# Side-chain changes in a minibinder against a NadR/Ttd14 AAA domain-containing protein

The target was a NadR/Ttd14 AAA domain-containing protein from Chloroflexota.

Target sequence: MRPRKPVKQAQQEKCPLIAVVGPCAAGKSLLVQALRARGYNAREVAQEHSYVPTMWQRVTHPDLLIYLDVSWQVACRRRPTDAGANWWAELSRRLRHARRHAHLYIHTDGLTPQEVLDRTLDFLKETIP

Starting binder sequence: PSNGEWAKIEKELYEFGVRELNKLLEKYPEKAYKKEEFLKDIRFIIKELLKEMKEYGLSFEKAKEILKLIVKEFVEN

Here is the predicted structure of the unmutated complex.
């Protein structure tokens, strides 16, 4: 017996908006690209560049917020820069609200992009029916 | 919209944001010393709004509403 109409269309049409934020060099673009390739409604928000703590929320109204973190030392190794500790402190201030409200937090220092993706997919499977 | 129309939309959003900021700075003159900092953030916020309009269909009127709320939050931080 085969259904003539798709079942569970409400679940398929309920495609949660996923915002990904975090410091430079945390791997946001790679994660977003991988999630979008799998059909997720994911987008990066450059909250690290705005002094308005709620920008991510007001601009995208996401259903889920993923925070990818990285230490200053690892970020500098991934993307060599002359930026100093004061610049990193300002970046951290800009991100504080998003970090506090994240549904998923991943500290990426010791993780490959694939490991970050795997953790994210596990979270999404548990959170999105 | 064409590339020229997007540049016009960006300009209109900026002019709107500046007007809203100036209204708030008249109400809160003690914040006026931060005006250049506010203007830098308004330009960045507008780039994010344009991305939402181009890629996800956010309307111009909704973008203005969001920008107004963000500018208010700037001043009242």
């Amino acid at each position: 017996m085969r259904p003539r109409k798709p079942v569970k269309q409400a679940q398929q049409e309920k495609c949660p908006l996923i915002a990904v934020v975090g410091p430079c060099a945390a791997g946001k673009s790679l994660l977003v690209q991988a999630l979008r390739a799998r059909g997720y409604n994911a987008r990066e928000v450059a909250q690290e560049h705005s002094y308005v703590p709620t920008m991510w929320q007001r601009v995208t109204h996401p259903d889920l917020l993923i925070y990818l973190d990285v230490s200053w030392q690892v970020a500098c190794r991934r993307r060599p820069t002359d930026a100093g500790a004061n610049w990193w402190a300002e970046l951290s201030r800009r991100l504080r609200h998003a970090r506090r409200h994240a549904h998923l937090y991943i500290h990426t220092d010791g993780l490959t992009p694939q490991e970050v993706l795997d953790r994210t997919l596990d979270f999404l499977k548990e959170t999105i029916p | 919209p064409s590339n020229g129309e997007w540049a016009k939309i960006e300009k209109e959003l900026y002019e709107f944001g500046v007007r809203e900021l100036n209204k708030l700075l008249e109400k809160y003159p003690e914040k006026a010393y931060k005006k250049e900092e506010f203007l830098k953030d308004i330009r960045f916020i507008i780039k994010e709004l344009l991305k939402e309009m181009k890629e996800y269909g956010l309307s111009f009127e909704k973008a203005k509403e969001i920008l107004k709320l963000i500018v208010k939050e700037f001043v009242e931080n």

All structures and binding effects here were computed, not measured, and may be mistaken.

1. D41Q with F74L was predicted to be strongly advantageous and became the running best. On binder helix 2, Asp41 had hydrogen-bonded to the backbone of target Tyr51; the longer Gln41 also reached that of target His49. On helix 3, Leu74 kept the phenylalanine's contact with target Val52 and added target Tyr51, which binder Glu37 now met too. Fuller coverage of this target loop may have helped, but neither change was tested alone.

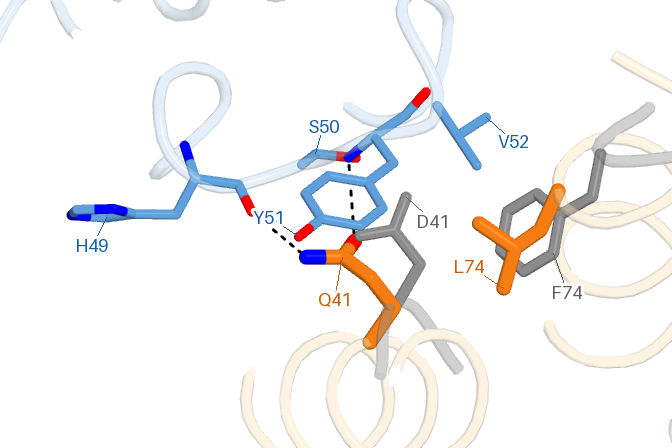
D41Q and F74L beside target His49, Ser50, Tyr51 and Val52, with old side chains gray, new ones orange and target residues blue. In every panel, a dashed line is a polar contact in that particular model; a bond that most other predictions lack is treated as absent in the text.

2. F44E and K51E, both on helix 2, were predicted to be severely damaging compared with the running best. Binder Phe44 had rested against target Ala46, His49, Ser50 and Met55, while binder Lys51 had hydrogen-bonded to the backbone of target Glu44. The variant could not be placed reliably. Glutamate plausibly suited neither site, being costly to bury and unable to donate a hydrogen bond.

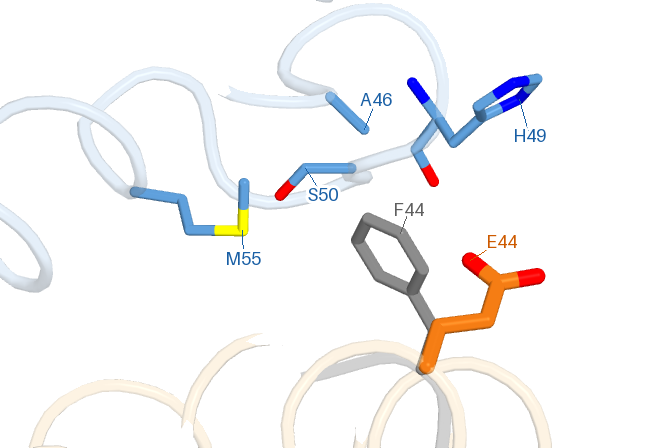
F44E, overlaid on the earlier pose, near target Ala46, His49, Ser50 and Met55.

3. Combining E37D, K51R, I70F and E73Q was predicted to be highly damaging. Binder Glu37 and Lys51 had met target Tyr51 and Glu44, respectively. On helix 3, Ile70 had lain against target Val52 and Arg58, and Glu73 had made a hydrogen bond to target Thr54 and a salt bridge to Arg58. Removing that negative charge may have mattered, but no dependable complex emerged to separate the four changes.

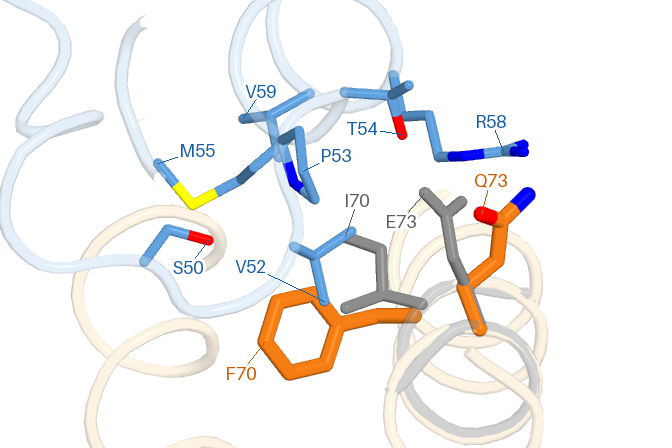
I70F and E73Q, overlaid on the earlier pose, near target Val52, Thr54 and Arg58.

4. The pair Q41A and E73D was also predicted to be very damaging. Alanine could not supply binder Gln41's hydrogen bonds to the target backbone. Aspartate kept binder Glu73's charge but had less reach toward target Thr54 and Arg58. Either shortening could have been responsible, and the binder's placement was uncertain.

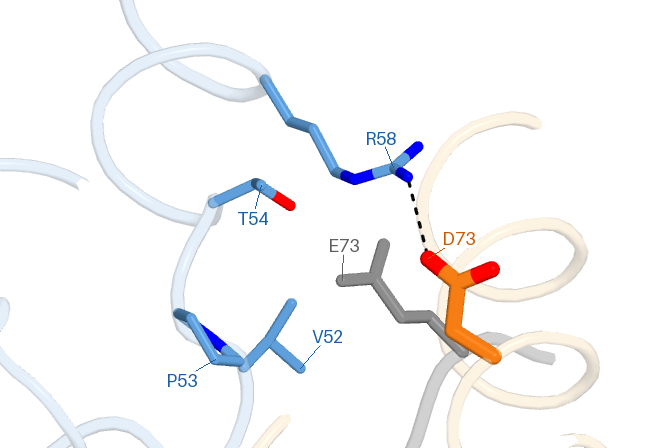
E73D with target Val52, Pro53, Thr54 and Arg58.

5. Q41E together with F44E was predicted to be strongly damaging. Binder Glu41 hydrogen-bonded to target Ser50 and the Tyr51 backbone but lost glutamine's bond to His49. Binder Glu44 only grazed target His49, where phenylalanine had covered a broad patch, and binder Glu37 left target Tyr51. Position 44 thus seemed to give up its packing without gaining a hydrogen bond in return.

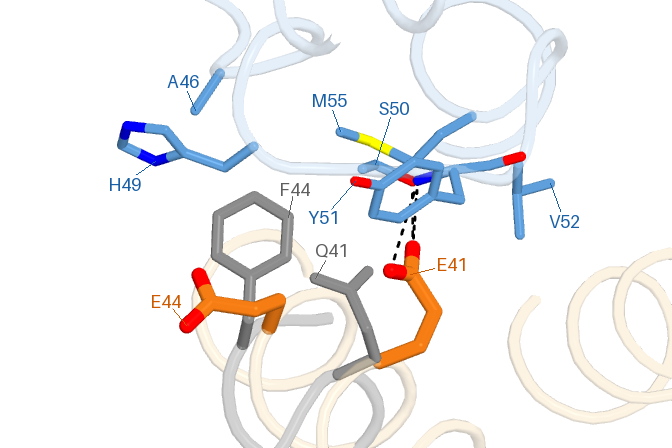
Q41E and F44E beside target His49, Ser50, Tyr51 and Met55.

6. A variant carrying Q41F and E48H was predicted to be severely damaging. Binder Phe41 lay along target Ser50, Tyr51 and Val52, but its ring could not reproduce glutamine's hydrogen bonds. Binder Glu48 had sat against target Met55, whereas histidine merely brushed Ala46, Met55 and Val59. Binder Leu49 and Lys51 also lost their contacts, suggesting a poorer fit along helix 2.

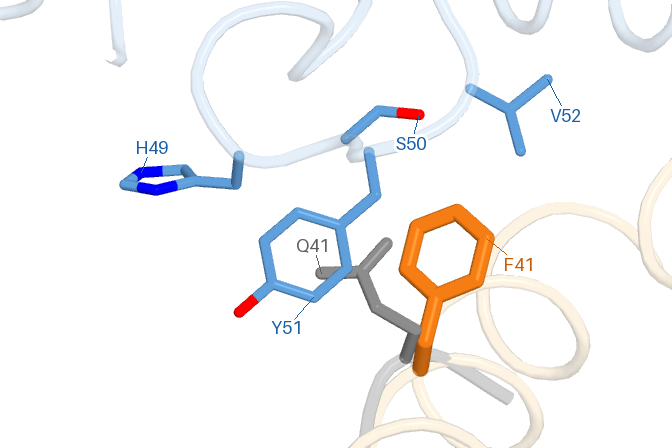
Q41F with target His49, Ser50, Tyr51 and Val52.

7. F44M plus E52L was predicted to be highly damaging. Methionine replaced binder Phe44's flat ring with a flexible chain. Further along helix 2, Glu52 had touched target Val59 and formed a salt bridge with target Arg43, which leucine could not make. Both losses were plausible causes, though there was no trustworthy structure to check.

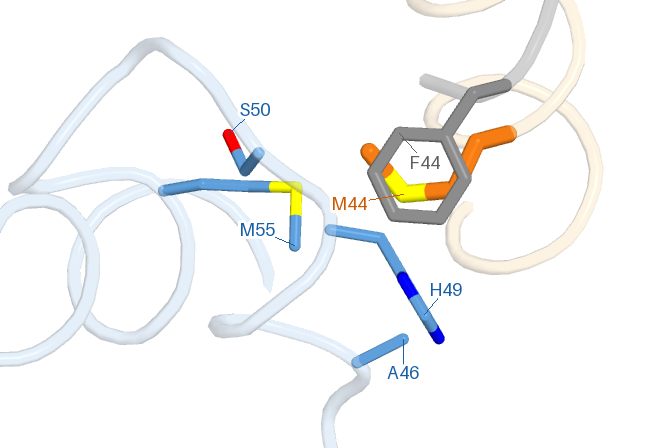
F44M among target Ala46, His49, Ser50 and Met55.

8. With E52D and Y56E, the effect was again predicted to be very damaging. Binder Glu52 had paired with target Arg43, and binder Tyr56 had leaned on that arginine while hydrogen-bonding to target Arg36. The new contacts could not be assigned. Since both replacements were acidic, charge alone apparently did not satisfy these arginines; reach and shape probably counted too.

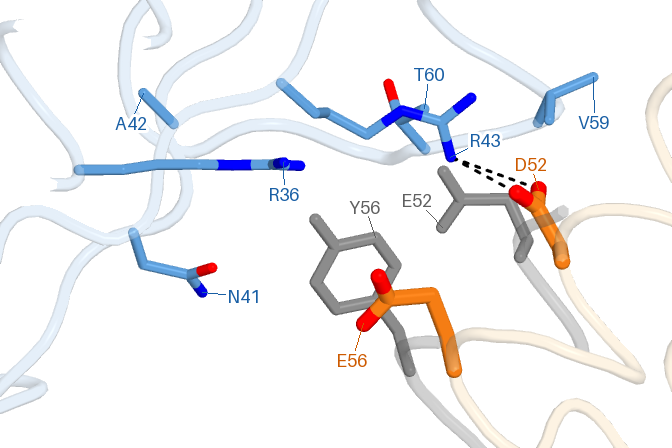
E52D and Y56E near target Arg36, Arg43 and Val59.

9. E12D, Q41D, F44N and I70L were predicted to be advantageous together, and all entered the running best. Binder Asn44 traded phenylalanine's broad packing for a hydrogen bond to the backbone of target His49, a role suited to a neutral amide. Binder Asp41 gave up that backbone but bonded to target Ser50 and Tyr51, while binder Leu70 added target Met55 to its position's contacts with Val52 and Arg58. Binder Glu48 gained a bond to the target Ala46 backbone, and binder Glu55 a salt bridge to target Arg36, although binder Glu37 lost target Tyr51. Position 12, on helix 1, had no stable target contact before or after. No single change could be credited.

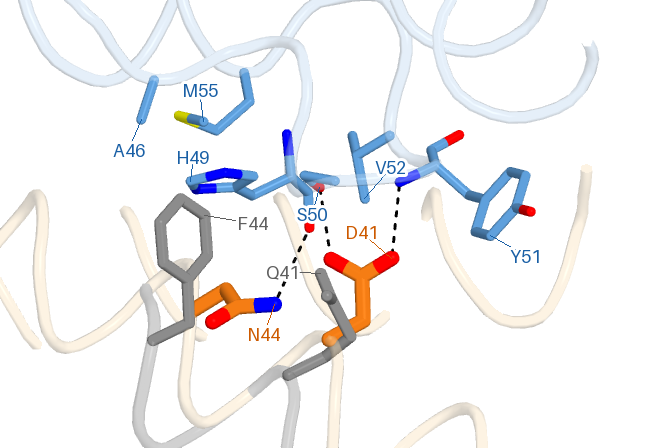
Q41D and F44N beside target His49, Ser50, Tyr51 and Met55.

10. The set I45V, E48K, Y56T and I66S was predicted to be strongly damaging. Binder Ile45 had only skimmed the target, but Glu48 had engaged target Ala46 and Met55, Tyr56 target Arg36 and Arg43, and Ile66 target Arg58. Reversing a charge near an arginine-rich surface while shrinking three side chains may have removed too much support. No reliable arrangement was found.

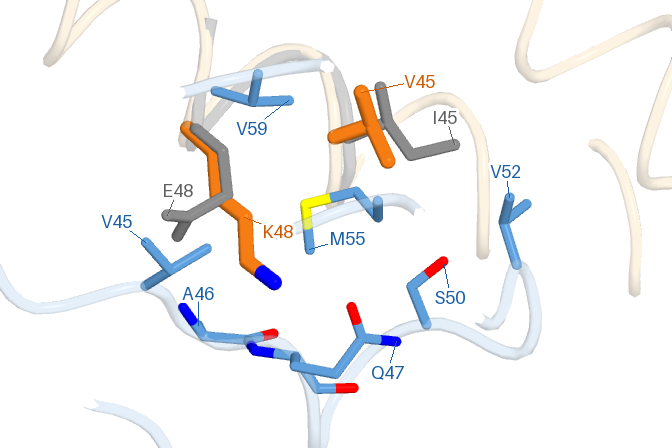
E48K and I45V, overlaid on the earlier pose, near target Ala46, Ser50, Val52 and Met55.

11. Introducing E26K, N44E, K51E and E52V was predicted to be severely damaging. Binder Glu26, on helix 1, had made no lasting target contact. The other changes removed the binder's hydrogen-bond donors to the backbones of target His49 and Glu44, along with its charged partner for target Arg43. These losses offered a likely explanation, though the complex remained unresolved.

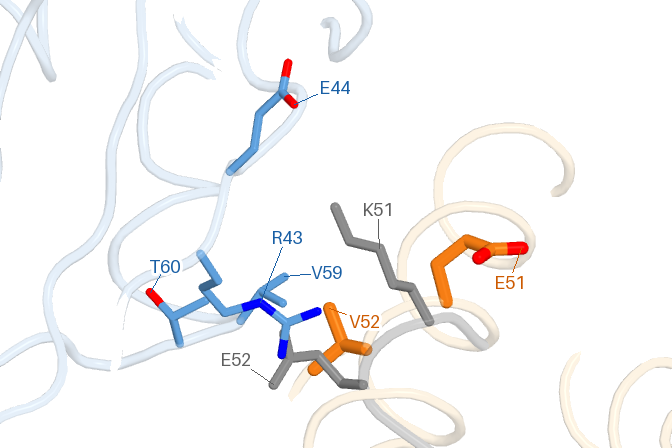
E52V and K51E with target Arg43, Glu44, Val59 and Thr60.

12. E37F with I66T was predicted to be advantageous, and both were carried into the running best. On helix 2, Glu37 had lacked a steady partner, whereas Phe37 settled against target Tyr51. On helix 3, the smaller Thr66 retained isoleucine's contact with target Arg58 and added Val59. Pairing two aromatic rings probably buried useful surface, but either change could have supplied the gain.

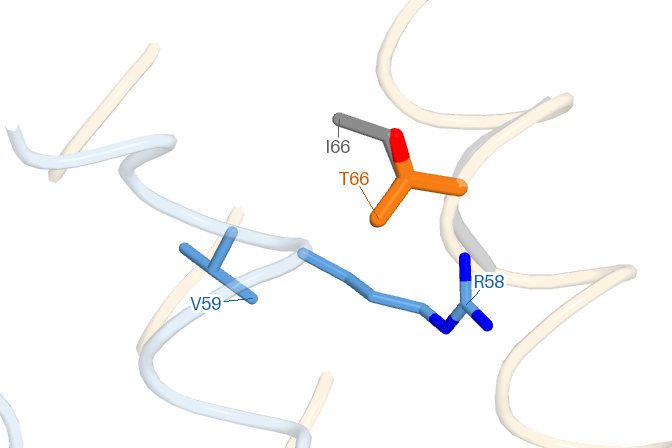
I66T beside target Arg58 and Val59.

13. Taken together, N44F, E48H, K51E and T66I were predicted to be highly damaging. Binder Phe44 recovered its broad packing, binder His48 met target Val45 and Met55, and binder Leu74 gained target Tyr51. However, the hydrogen bonds from binder positions 44, 48 and 51 to the target backbone all vanished. Binder Ile66 also lost target Val59, and binder Glu52 its packing against target Arg43. The added packing apparently could not make up the difference.

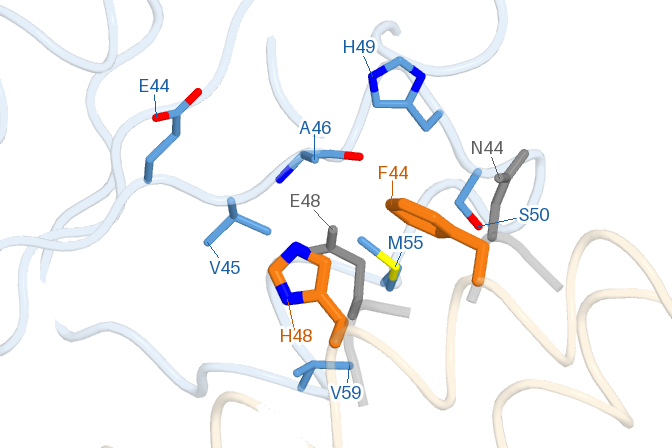
E48H and N44F near target Val45, Ala46, His49 and Met55.

14. E52L and L70Q were predicted to be a very damaging pair. The first removed the binder's charged partner for target Arg43. The second put a polar amide where binder Leu70 had nestled among target Val52, Met55 and Arg58. Each looked chemically mismatched, although the variant had no credible placement to confirm this.

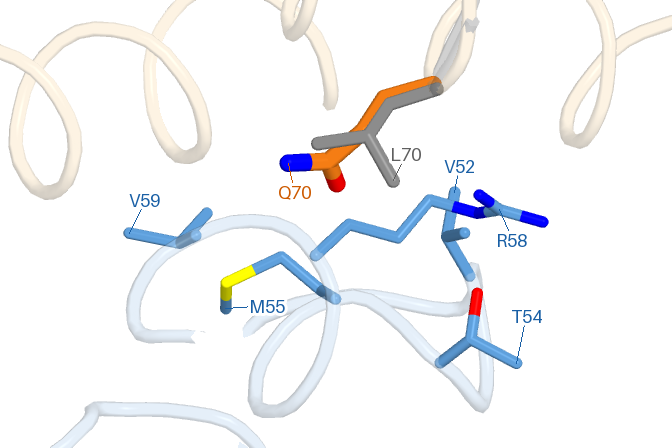
L70Q, overlaid on the earlier pose, near target Val52, Met55 and Arg58.

15. Four helix 2 changes, F37L, I45F, L49F and K51Y, were predicted to be strongly damaging. Binder Leu37 scarcely reached target Tyr51, while binder Phe45 pressed more fully on target Val52 and Met55, and binder Phe49 stayed on target Val59. The new tyrosine lay against target Arg43 in place of lysine's backbone bond, and binder Asn44 lost its own bond to target His49. The bulky rings may have shifted the helix, at a cost that a new salt bridge from binder Glu48 to target Arg43 did not offset.

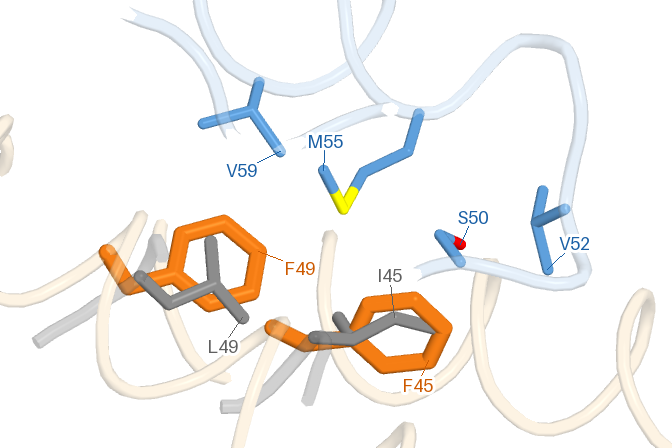
I45F and L49F with target Ser50, Val52, Met55 and Val59.

16. D41E alongside L70Y was predicted to be severely damaging. Binder Glu41 kept the bond to the target Tyr51 backbone but released Ser50. Binder Tyr70 bonded to that serine instead and lost leucine's contact with target Arg58. Although binder Ile45 gained packing on target Met55, binder Asn44 and Glu48 lost their backbone bonds, suggesting that the longer side chains disturbed neighbouring contacts.

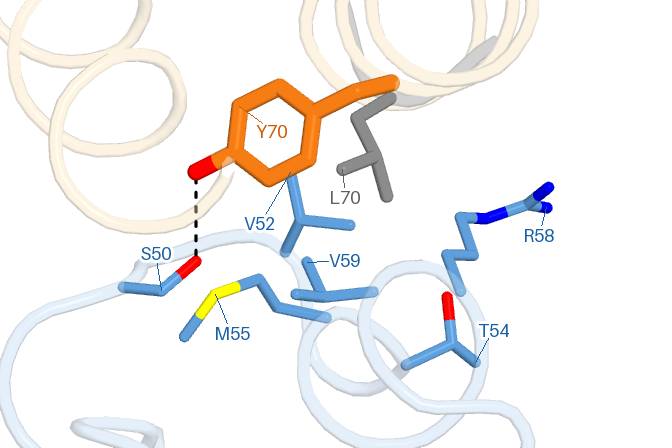
L70Y among target Ser50, Val52, Met55 and Arg58.

17. The combination of N44E, K51E, K54E and L70F was predicted to be highly damaging. Binder Asn44 and Lys51 again gave way to acids unable to donate hydrogen bonds to the target backbone, while binder Lys54 had had no regular partner. Phenylalanine may also have crowded leucine's site by target Val52, Met55 and Arg58. Without a well-defined complex, the cause stayed open.

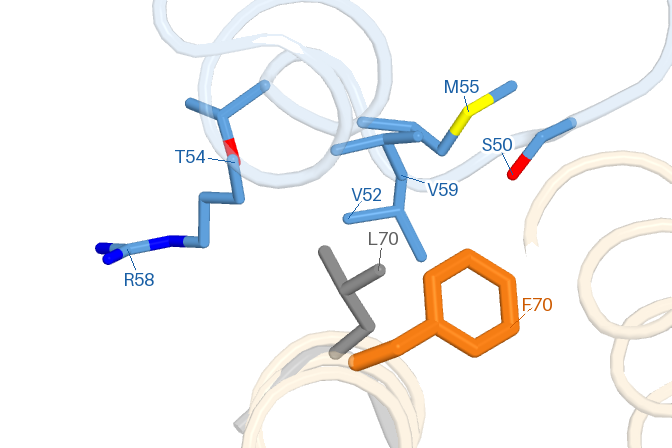
L70F, overlaid on the earlier pose, near target Val52, Met55 and Arg58.

The best design overall was variant 12. Its net changes, E12D, E37F, F44N, I66T, I70L and F74L, were predicted to be strongly advantageous relative to the start, and its interface was modelled with confidence.

Final binder sequence: PSNGEWAKIEKDLYEFGVRELNKLLEKYPEKAYKKEFFLKDIRNIIKELLKEMKEYGLSFEKAKETLKLLVKELVEN

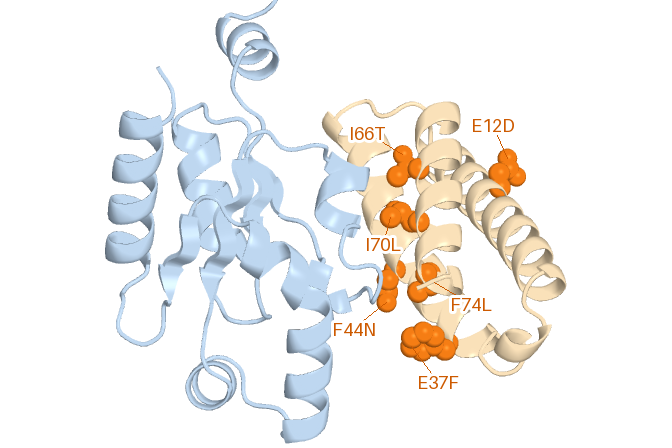
The final complex, with the target pale blue, the binder pale orange and side chains that differ from the start as orange spheres.

The predictions favored a binder whose helix 2 offered polar side chains to the target's backbone: Asp41, Asn44, Glu48 and Lys51 bonded to target Tyr51, His49, Ala46 and Glu44, respectively. Binder Gln41 and Phe44 had also served in an earlier running best. Around these sat an aromatic at binder position 37 for target Tyr51, leucine at 49 for target Val59, and glutamate at 52 and tyrosine at 56 for target Arg43 and Arg36. On helix 3, the predictions favored leucines at 70 and 74 against target Val52, threonine at 66 beside target Arg58 and Val59, and glutamate at 73 for target Thr54 and Arg58.

They disfavored variants with glutamate at binder positions 41, 44 or 51, an aromatic or polar residue at 70, or replacements for binder Glu48, Lys51, Glu52, Tyr56 or Glu73. Because every variant combined changes, these preferences remained inferences. The broadest was that added packing tended not to pay when hydrogen bonds to the target backbone were lost.